# Designing a nanobody against a LigA domain protein

The target is an extradiol ring-cleavage dioxygenase LigAB LigA subunit domain-containing protein from Nitrososphaerota.

Target sequence: MPLMYGYPEPKFYRLHKFALQLHKSRELREKFKEDPESVMNQFNLSDEEKELVKSQDPIKMFHAGISPYAIFYIVWEGYGLITRPVQEQMLYNRLKEKR

Starting nanobody, numbered sequentially along the chain: EVQLVESGGGLVQAGGSLRLSCAASGFTYIIYIMYWYRQAPGKEREWVAAIMGFMRTYYADSVKGRFTISRDNSKNTVYLQMNSLKPEDTAVYYCNVLLFGDDAEFESYWGQGTQVTVSS

Modelled complex:
Amino acid sequence: MPLMYGYPEPKFYRLHKFALQLHKSRELREKFKEDPESVMNQFNLSDEEKELVKSQDPIKMFHAGISPYAIFYIVWEGYGLITRPVQEQMLYNRLKEKR
Amino acid sequence: EVQLVESGGGLVQAGGSLRLSCAASGFTYIIYIMYWYRQAPGKEREWVAAIMGFMRTYYADSVKGRFTISRDNSKNTVYLQMNSLKPEDTAVYYCNVLLFGDDAEFESYWGQGTQVTVSS
């Protein structure tokens, strides 16, 4: 099993659970957009986990050991990047535009 | 080779319907998000709809209730069913896909676009 798709480190278990709930729950996504800190505290995220979530940096999150699924759920759905102009997505997330 | 091919555009009278398709081929990776964007002459490209995974959909307010995005699990094909079309829907429609690629990068690919023209 490739390490990049492997079992998350125990220290990031709560972050991955949080990401899954953001994907599943529109109500949670709306609350997260309104008050991110409150929602992260509700999930008992550690300071390290909060720093990663607040970075909104997909590459930083990946190299720290966060799975790609969780990164998409937090950054694109949680922060609502999925509904923003493409230029904002490129600036915040360092996407490599391919054609 | 990675390719995105849009189809289904055309000329239609106001109140009519069209169904756009975007076939994504040459990918060996999971495509996490598939989008439709549009660009009218002299205007910026604007987001229309998105699908995360296979079922979670998002719509711009201007198309909500009229357009439906969907995805064929077996073919990496995304569709945009456009109903109750209005002249202001006239634009080139582009599909866009986001994935996580080989070099540990989040990658975005664009199709060539398909013209939709809605006459009054």

All structures and changes in binding here are computed predictions, not measurements.

## 1. What follows from changing tyrosine 58 to leucine and leucine 98 to isoleucine?

In the binder's CDR2, Tyr58 hydrogen-bonds to target Glu77 and rests against Ile82 and Thr83. Its CDR3 Leu98 touches target Trp76 and Leu95. The design scores far below the starting nanobody, which remains the template. No reliable pose emerges, and either substitution could be responsible.

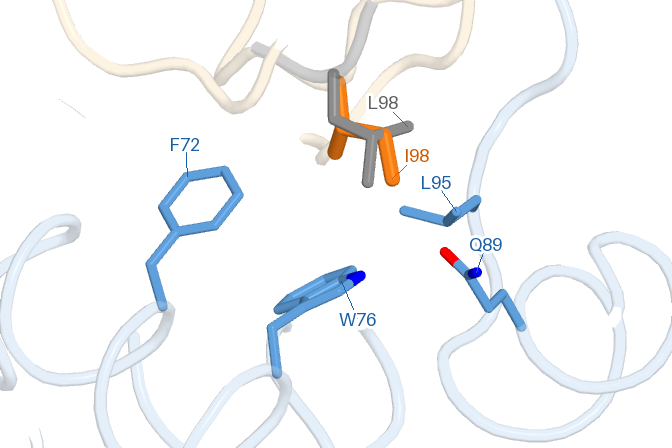
Leucine 98 to isoleucine, with the old side chain gray, the new one orange, and target Phe72, Trp76, Gln89 and Leu95 blue. Dashes in these pictures mark polar contacts in a single prediction; a bond that most other predictions lack is treated as absent in the text.

## 2. How does serine 108 to aspartate fare?

The binder's Ser108, in CDR3, makes backbone hydrogen bonds with target Lys96 and Lys98. Predicted affinity is much lower, and the complex cannot be placed with confidence. Despite the nearby lysines, aspartate may disturb this backbone pairing or be repelled by target Glu97.

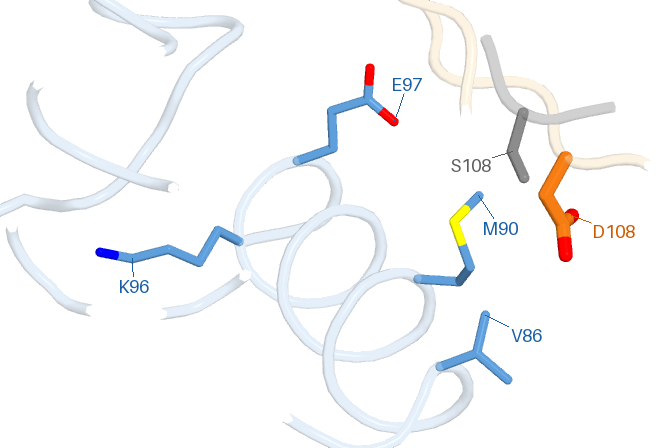
Serine 108 to aspartate, with target Val86, Met90, Lys96 and Glu97.

## 3. What about tyrosine 35 to glutamine with glutamate 105 to serine?

The binder's CDR1 Tyr35 lies against target Ile82 and hydrogen-bonds to Gln89, while its CDR3 Glu105 forms a salt bridge with target Lys96. The result is a large predicted loss, with no dependable pose. Giving up the ring, the charge or both could explain it.

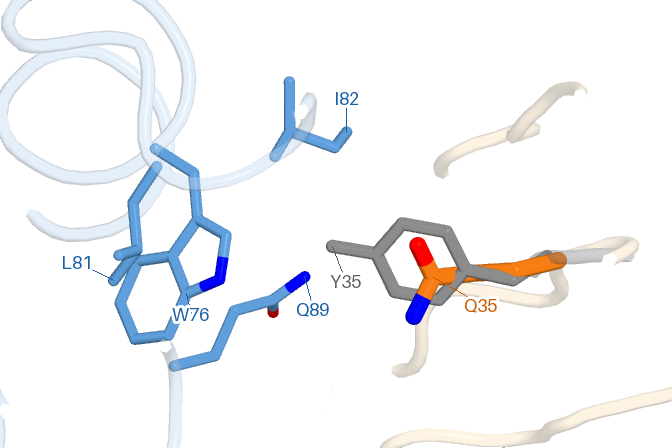
Tyrosine 35 to glutamine, with target Trp76, Leu81, Ile82 and Gln89.

## 4. What does glutamate 105 to proline do?

Now only the binder's Glu105, partner of target Lys96, changes. The design is predicted to bind far worse, and its placement is uncertain. Proline removes the charge and constrains the backbone, which may misalign neighboring Phe106, another backbone partner of target Lys96.

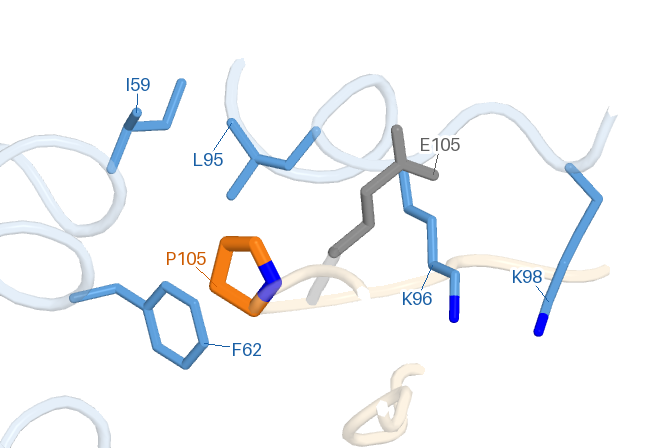
Glutamate 105 to proline, with target Ile59, Phe62, Lys96 and Lys98.

## 5. How does leucine 98 to valine compare?

This substitution shortens the binder side chain that touches target Trp76 and Leu95. It is predicted to be advantageous, and the design becomes the template. Val98 keeps Leu95 and meets Phe72 instead of Trp76, while binder Ser108 gains contact with Leu95. A compact hydrophobic residue probably lets CDR3 settle more comfortably against the target.

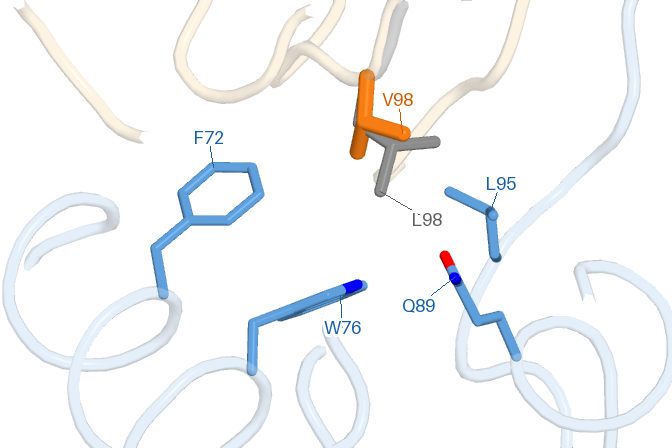
Leucine 98 to valine, with target Phe72, Trp76, Gln89 and Leu95.

## 6. What does tyrosine 58 to leucine do by itself?

With Val98 in place, binder Tyr58 still contacts target Glu77, Ile82 and Thr83. The design scores far below the template and has no trustworthy pose. Leucine offers neither a flat ring nor a hydroxyl for Glu77, a likely cause. This substitution could account for design 1, leaving isoleucine at 98 an open question.

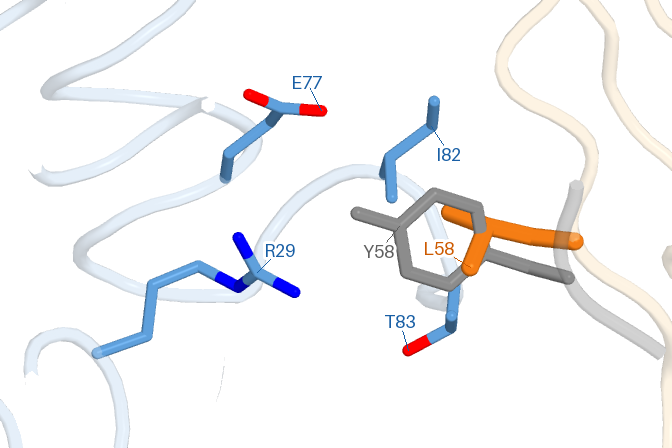
Tyrosine 58 to leucine, with target Arg29, Glu77, Ile82 and Thr83.

## 7. What happens with methionine 55 to glycine?

The binder's Met55, in CDR2, has no lasting contact with the target. The substitution is predicted to be highly damaging, leaving the binding mode unresolved. Contacts do not explain this, though glycine may loosen the loop that presents binder Met52, Arg56 and Tyr58.

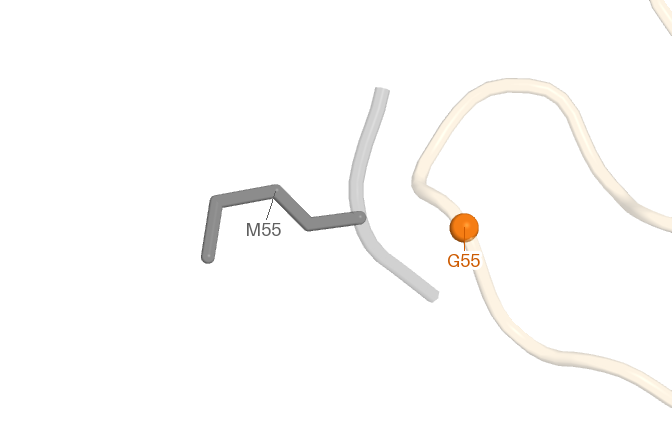
Methionine 55 to glycine, with no target residue near enough to draw.

## 8. What comes of tyrosine 32 to lysine with glutamate 107 to leucine?

The binder's CDR1 Tyr32 sits against target Tyr69 and Phe72, and its CDR3 Glu107 forms a salt bridge with target Lys98. Predicted affinity is far lower, with no convincing pose. The pair puts a charge beside aromatic rings and removes a salt bridge, and the two effects cannot be separated.

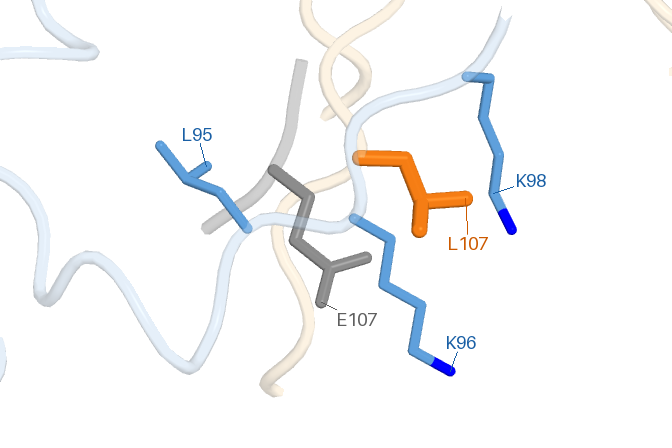
Glutamate 107 to leucine, with target Leu95, Lys96 and Lys98.

## 9. How does valine 98 to tryptophan fare?

The binder's Val98 touches target Phe72 and Leu95. Replacing it brings a large predicted loss. Tryptophan reaches target Phe72, Trp76, Gln89, Met90, Tyr92 and Asn93, but binder Phe106 loses Ile59 and Trp76, and Glu105 no longer rests against Lys96. The bulky ring seems to displace the rest of CDR3, so a residue can touch more of the target and still cost the design.

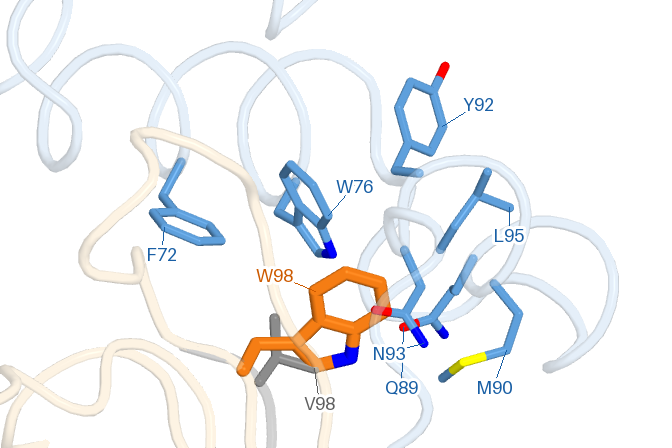
Valine 98 to tryptophan, with target Phe72, Trp76, Gln89, Met90, Tyr92 and Asn93.

## 10. What about glutamate 105 to aspartate with glutamate 107 to proline?

In this template, both binder glutamates form salt bridges with target Lys98, and Glu105 also touches Lys96. The design is predicted to bind much worse, and no clear pose is found. Aspartate may fall short of the lysine, or proline may distort the backbone pairing on either side of it.

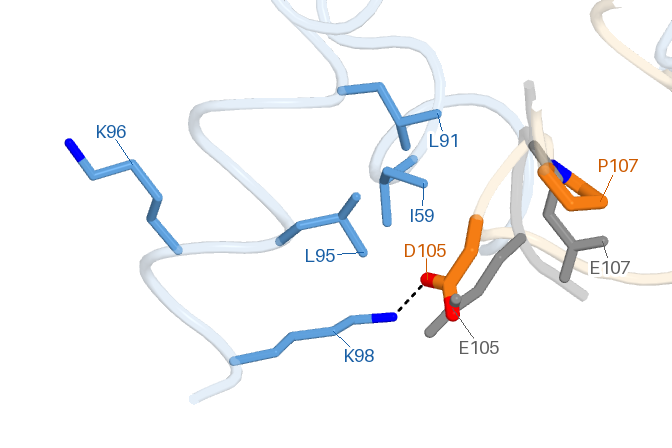
Glutamate 105 to aspartate and glutamate 107 to proline, with target Leu95, Lys96 and Lys98.

## 11. What follows from tyrosine 58 to histidine with glutamate 107 to tyrosine?

Binder Tyr58 hydrogen-bonds to target Glu77, and binder Glu107 pairs with target Lys98. The design scores well below the template, without a credible pose. Histidine is aromatic but may be too short to reach Glu77, while tyrosine at 107 forfeits the salt bridge. Either could matter.

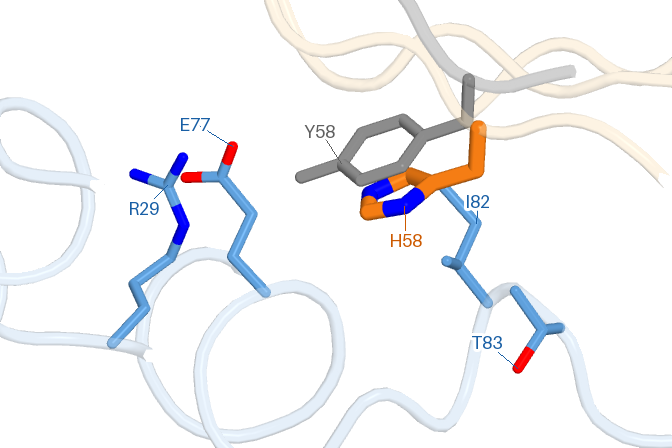
Tyrosine 58 to histidine, with target Arg29, Glu77, Ile82 and Thr83.

## 12. What comes of tyrosine 32 to methionine with methionine 55 to serine?

Binder Tyr32 touches target Tyr69 and Phe72, whereas binder Met55 has no stable partner. The pair gives a predicted gain, and both substitutions join Val98 in the template. Met32 keeps the old contacts and adds target Tyr5 and Tyr73, and binder Ile30 now meets Tyr5 too. Ser55 makes no consistent contact. Flexible methionine plausibly fits well among these rings, but neither substitution is tested alone.

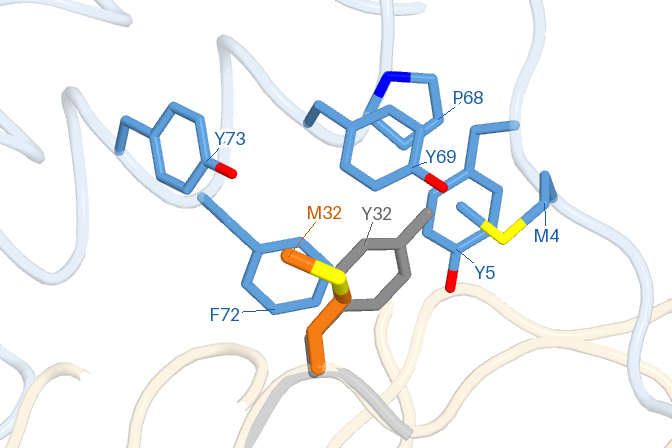
Tyrosine 32 to methionine, with target Tyr5, Tyr69, Phe72 and Tyr73.

## 13. What happens with tyrosine 58 to alanine and tyrosine 109 to phenylalanine?

Binder Tyr58 contacts target Glu77, Ile82 and Thr83, and CDR3 Tyr109 leans on target Lys98. The pair is predicted to be severely damaging, and the pose is unreliable. Given design 6, losing the ring and hydroxyl at 58 is the likelier cause, although the change at 109 may contribute.

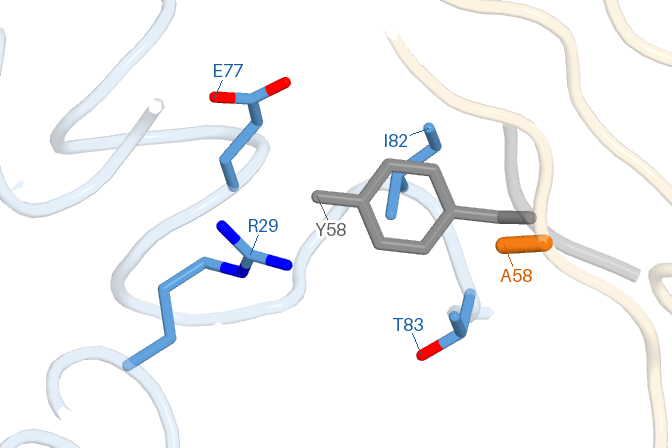
Tyrosine 58 to alanine, with target Arg29, Glu77, Ile82 and Thr83.

## 14. How do threonine 28 to leucine and leucine 99 to phenylalanine fare together?

In this template, the binder's CDR1 Thr28 touches target Leu3 and pairs with its backbone, while CDR3 Leu99 only grazes target Tyr5 and Phe72. Predicted affinity is much lower. Leu28 no longer holds the target, and Phe99 merely brushes Phe72. Binder Glu105 also loses its contact with target Lys96, and Glu107 its salt bridge to Lys98. Both loops appear disturbed, though neither substitution can be singled out.

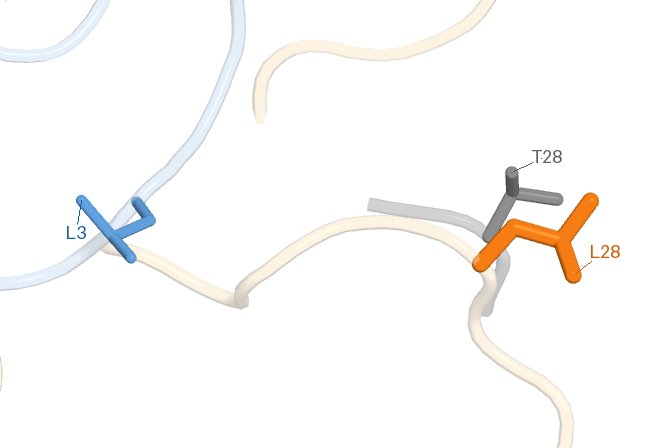
Threonine 28 to leucine, with target Leu3.

## 15. What does methionine 32 to isoleucine do?

The binder's Met32 lies among target Tyr5, Tyr69, Phe72 and Tyr73. The design is predicted to bind far worse and lacks a well-defined pose. Both side chains are hydrophobic, so shape probably matters: isoleucine is shorter and branches next to the backbone, unlike either methionine or the original tyrosine.

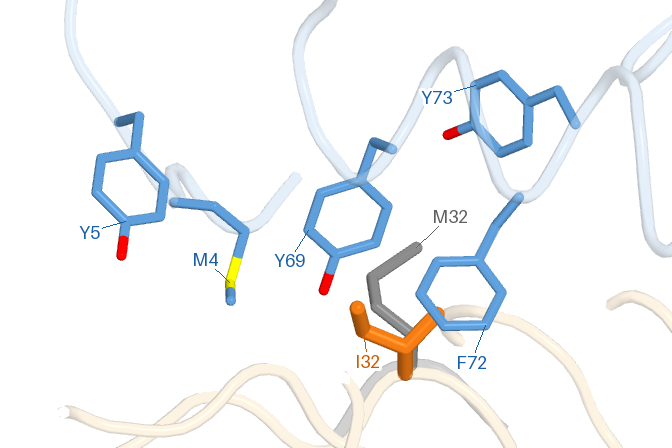
Methionine 32 to isoleucine, with target Tyr5, Tyr69, Phe72 and Tyr73.

## 16. What about isoleucine 33 to valine with phenylalanine 100 to methionine?

The binder's CDR1 Ile33 touches target Phe72, Trp76 and Ile82. Its CDR3 Phe100 sits against target Tyr5, Phe62 and Pro68, with a backbone hydrogen bond to Tyr5. The predicted loss is large, and the placement is doubtful. Either substitution may leave a hydrophobic patch underfilled.

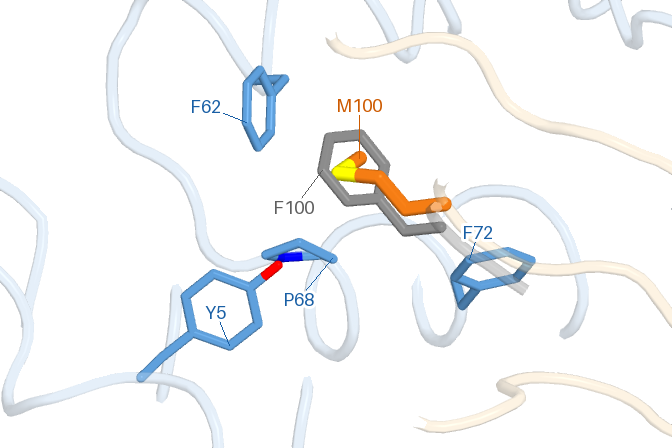
Phenylalanine 100 to methionine, with target Tyr5, Phe62, Pro68 and Phe72.

## 17. How does serine 108 to tyrosine compare?

Binder Ser108 touches target Leu95 and pairs with the backbone of Lys96 and Lys98. The design scores far below the template. Tyrosine keeps these contacts and adds target Val86, and binder Glu105 regains its salt bridge with Lys96, while binder Ile30 loses its packing against target Tyr5. The local contacts do not explain the drop, though the larger ring may shift the whole binder.

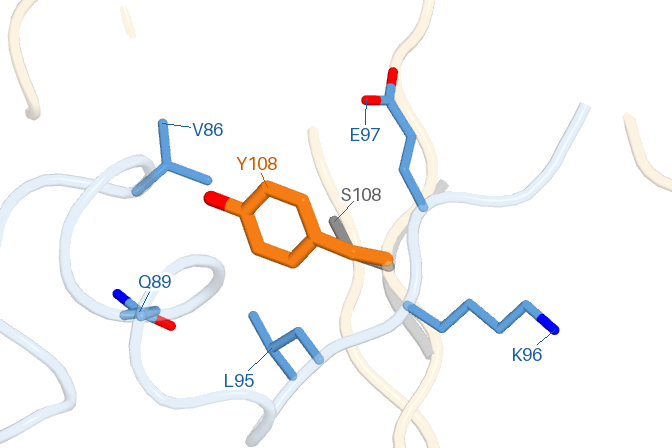
Serine 108 to tyrosine, with target Val86, Leu95, Lys96 and Glu97.

## What this target wants from a binder

Design 12 is the best overall and is predicted to bind far better than the start, with a confidently modelled interface. It carries leucine 98 to valine, tyrosine 32 to methionine and methionine 55 to serine.

Its sequence: EVQLVESGGGLVQAGGSLRLSCAASGFTYIIMIMYWYRQAPGKEREWVAAIMGFSRTYYADSVKGRFTISRDNSKNTVYLQMNSLKPEDTAVYYCNVVLFGDDAEFESYWGQGTQVTVSS

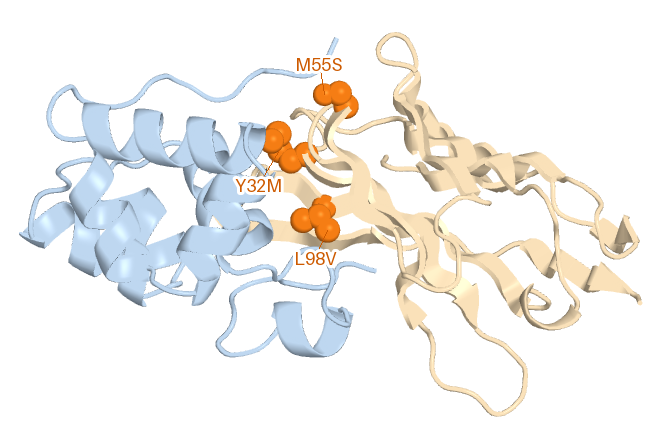
The whole final complex, with the target pale blue, the binder pale orange and the side chains that differ from the start as orange spheres.

The predictions favor a closely fitted hydrophobic center around target Phe72, with a compact valine at binder position 98 and a flexible methionine at 32, the latter seen alongside serine at 55. Binder Ile33, Met52, Phe100 and Phe106 cover the surrounding nonpolar surface, although none is tested alone.

Around this center, the predictions favor keeping tyrosine at binder position 58 for target Glu77, and a small serine at 108, where CDR3 pairs with the backbone of the target's tail. Binder Glu105 and Glu107 suit target Lys96 and Lys98, Tyr35 bonds to target Gln89, and Thr28 and Ile30 hold the backbone of target Leu3. Of these, only Glu105 is changed by itself.

The predictions argue against tryptophan at binder position 98, isoleucine at 32, leucine at 58, glycine at 55, proline at 105, and aspartate or tyrosine at 108. They favor side chains that fit while leaving the contacts of the neighboring loops intact.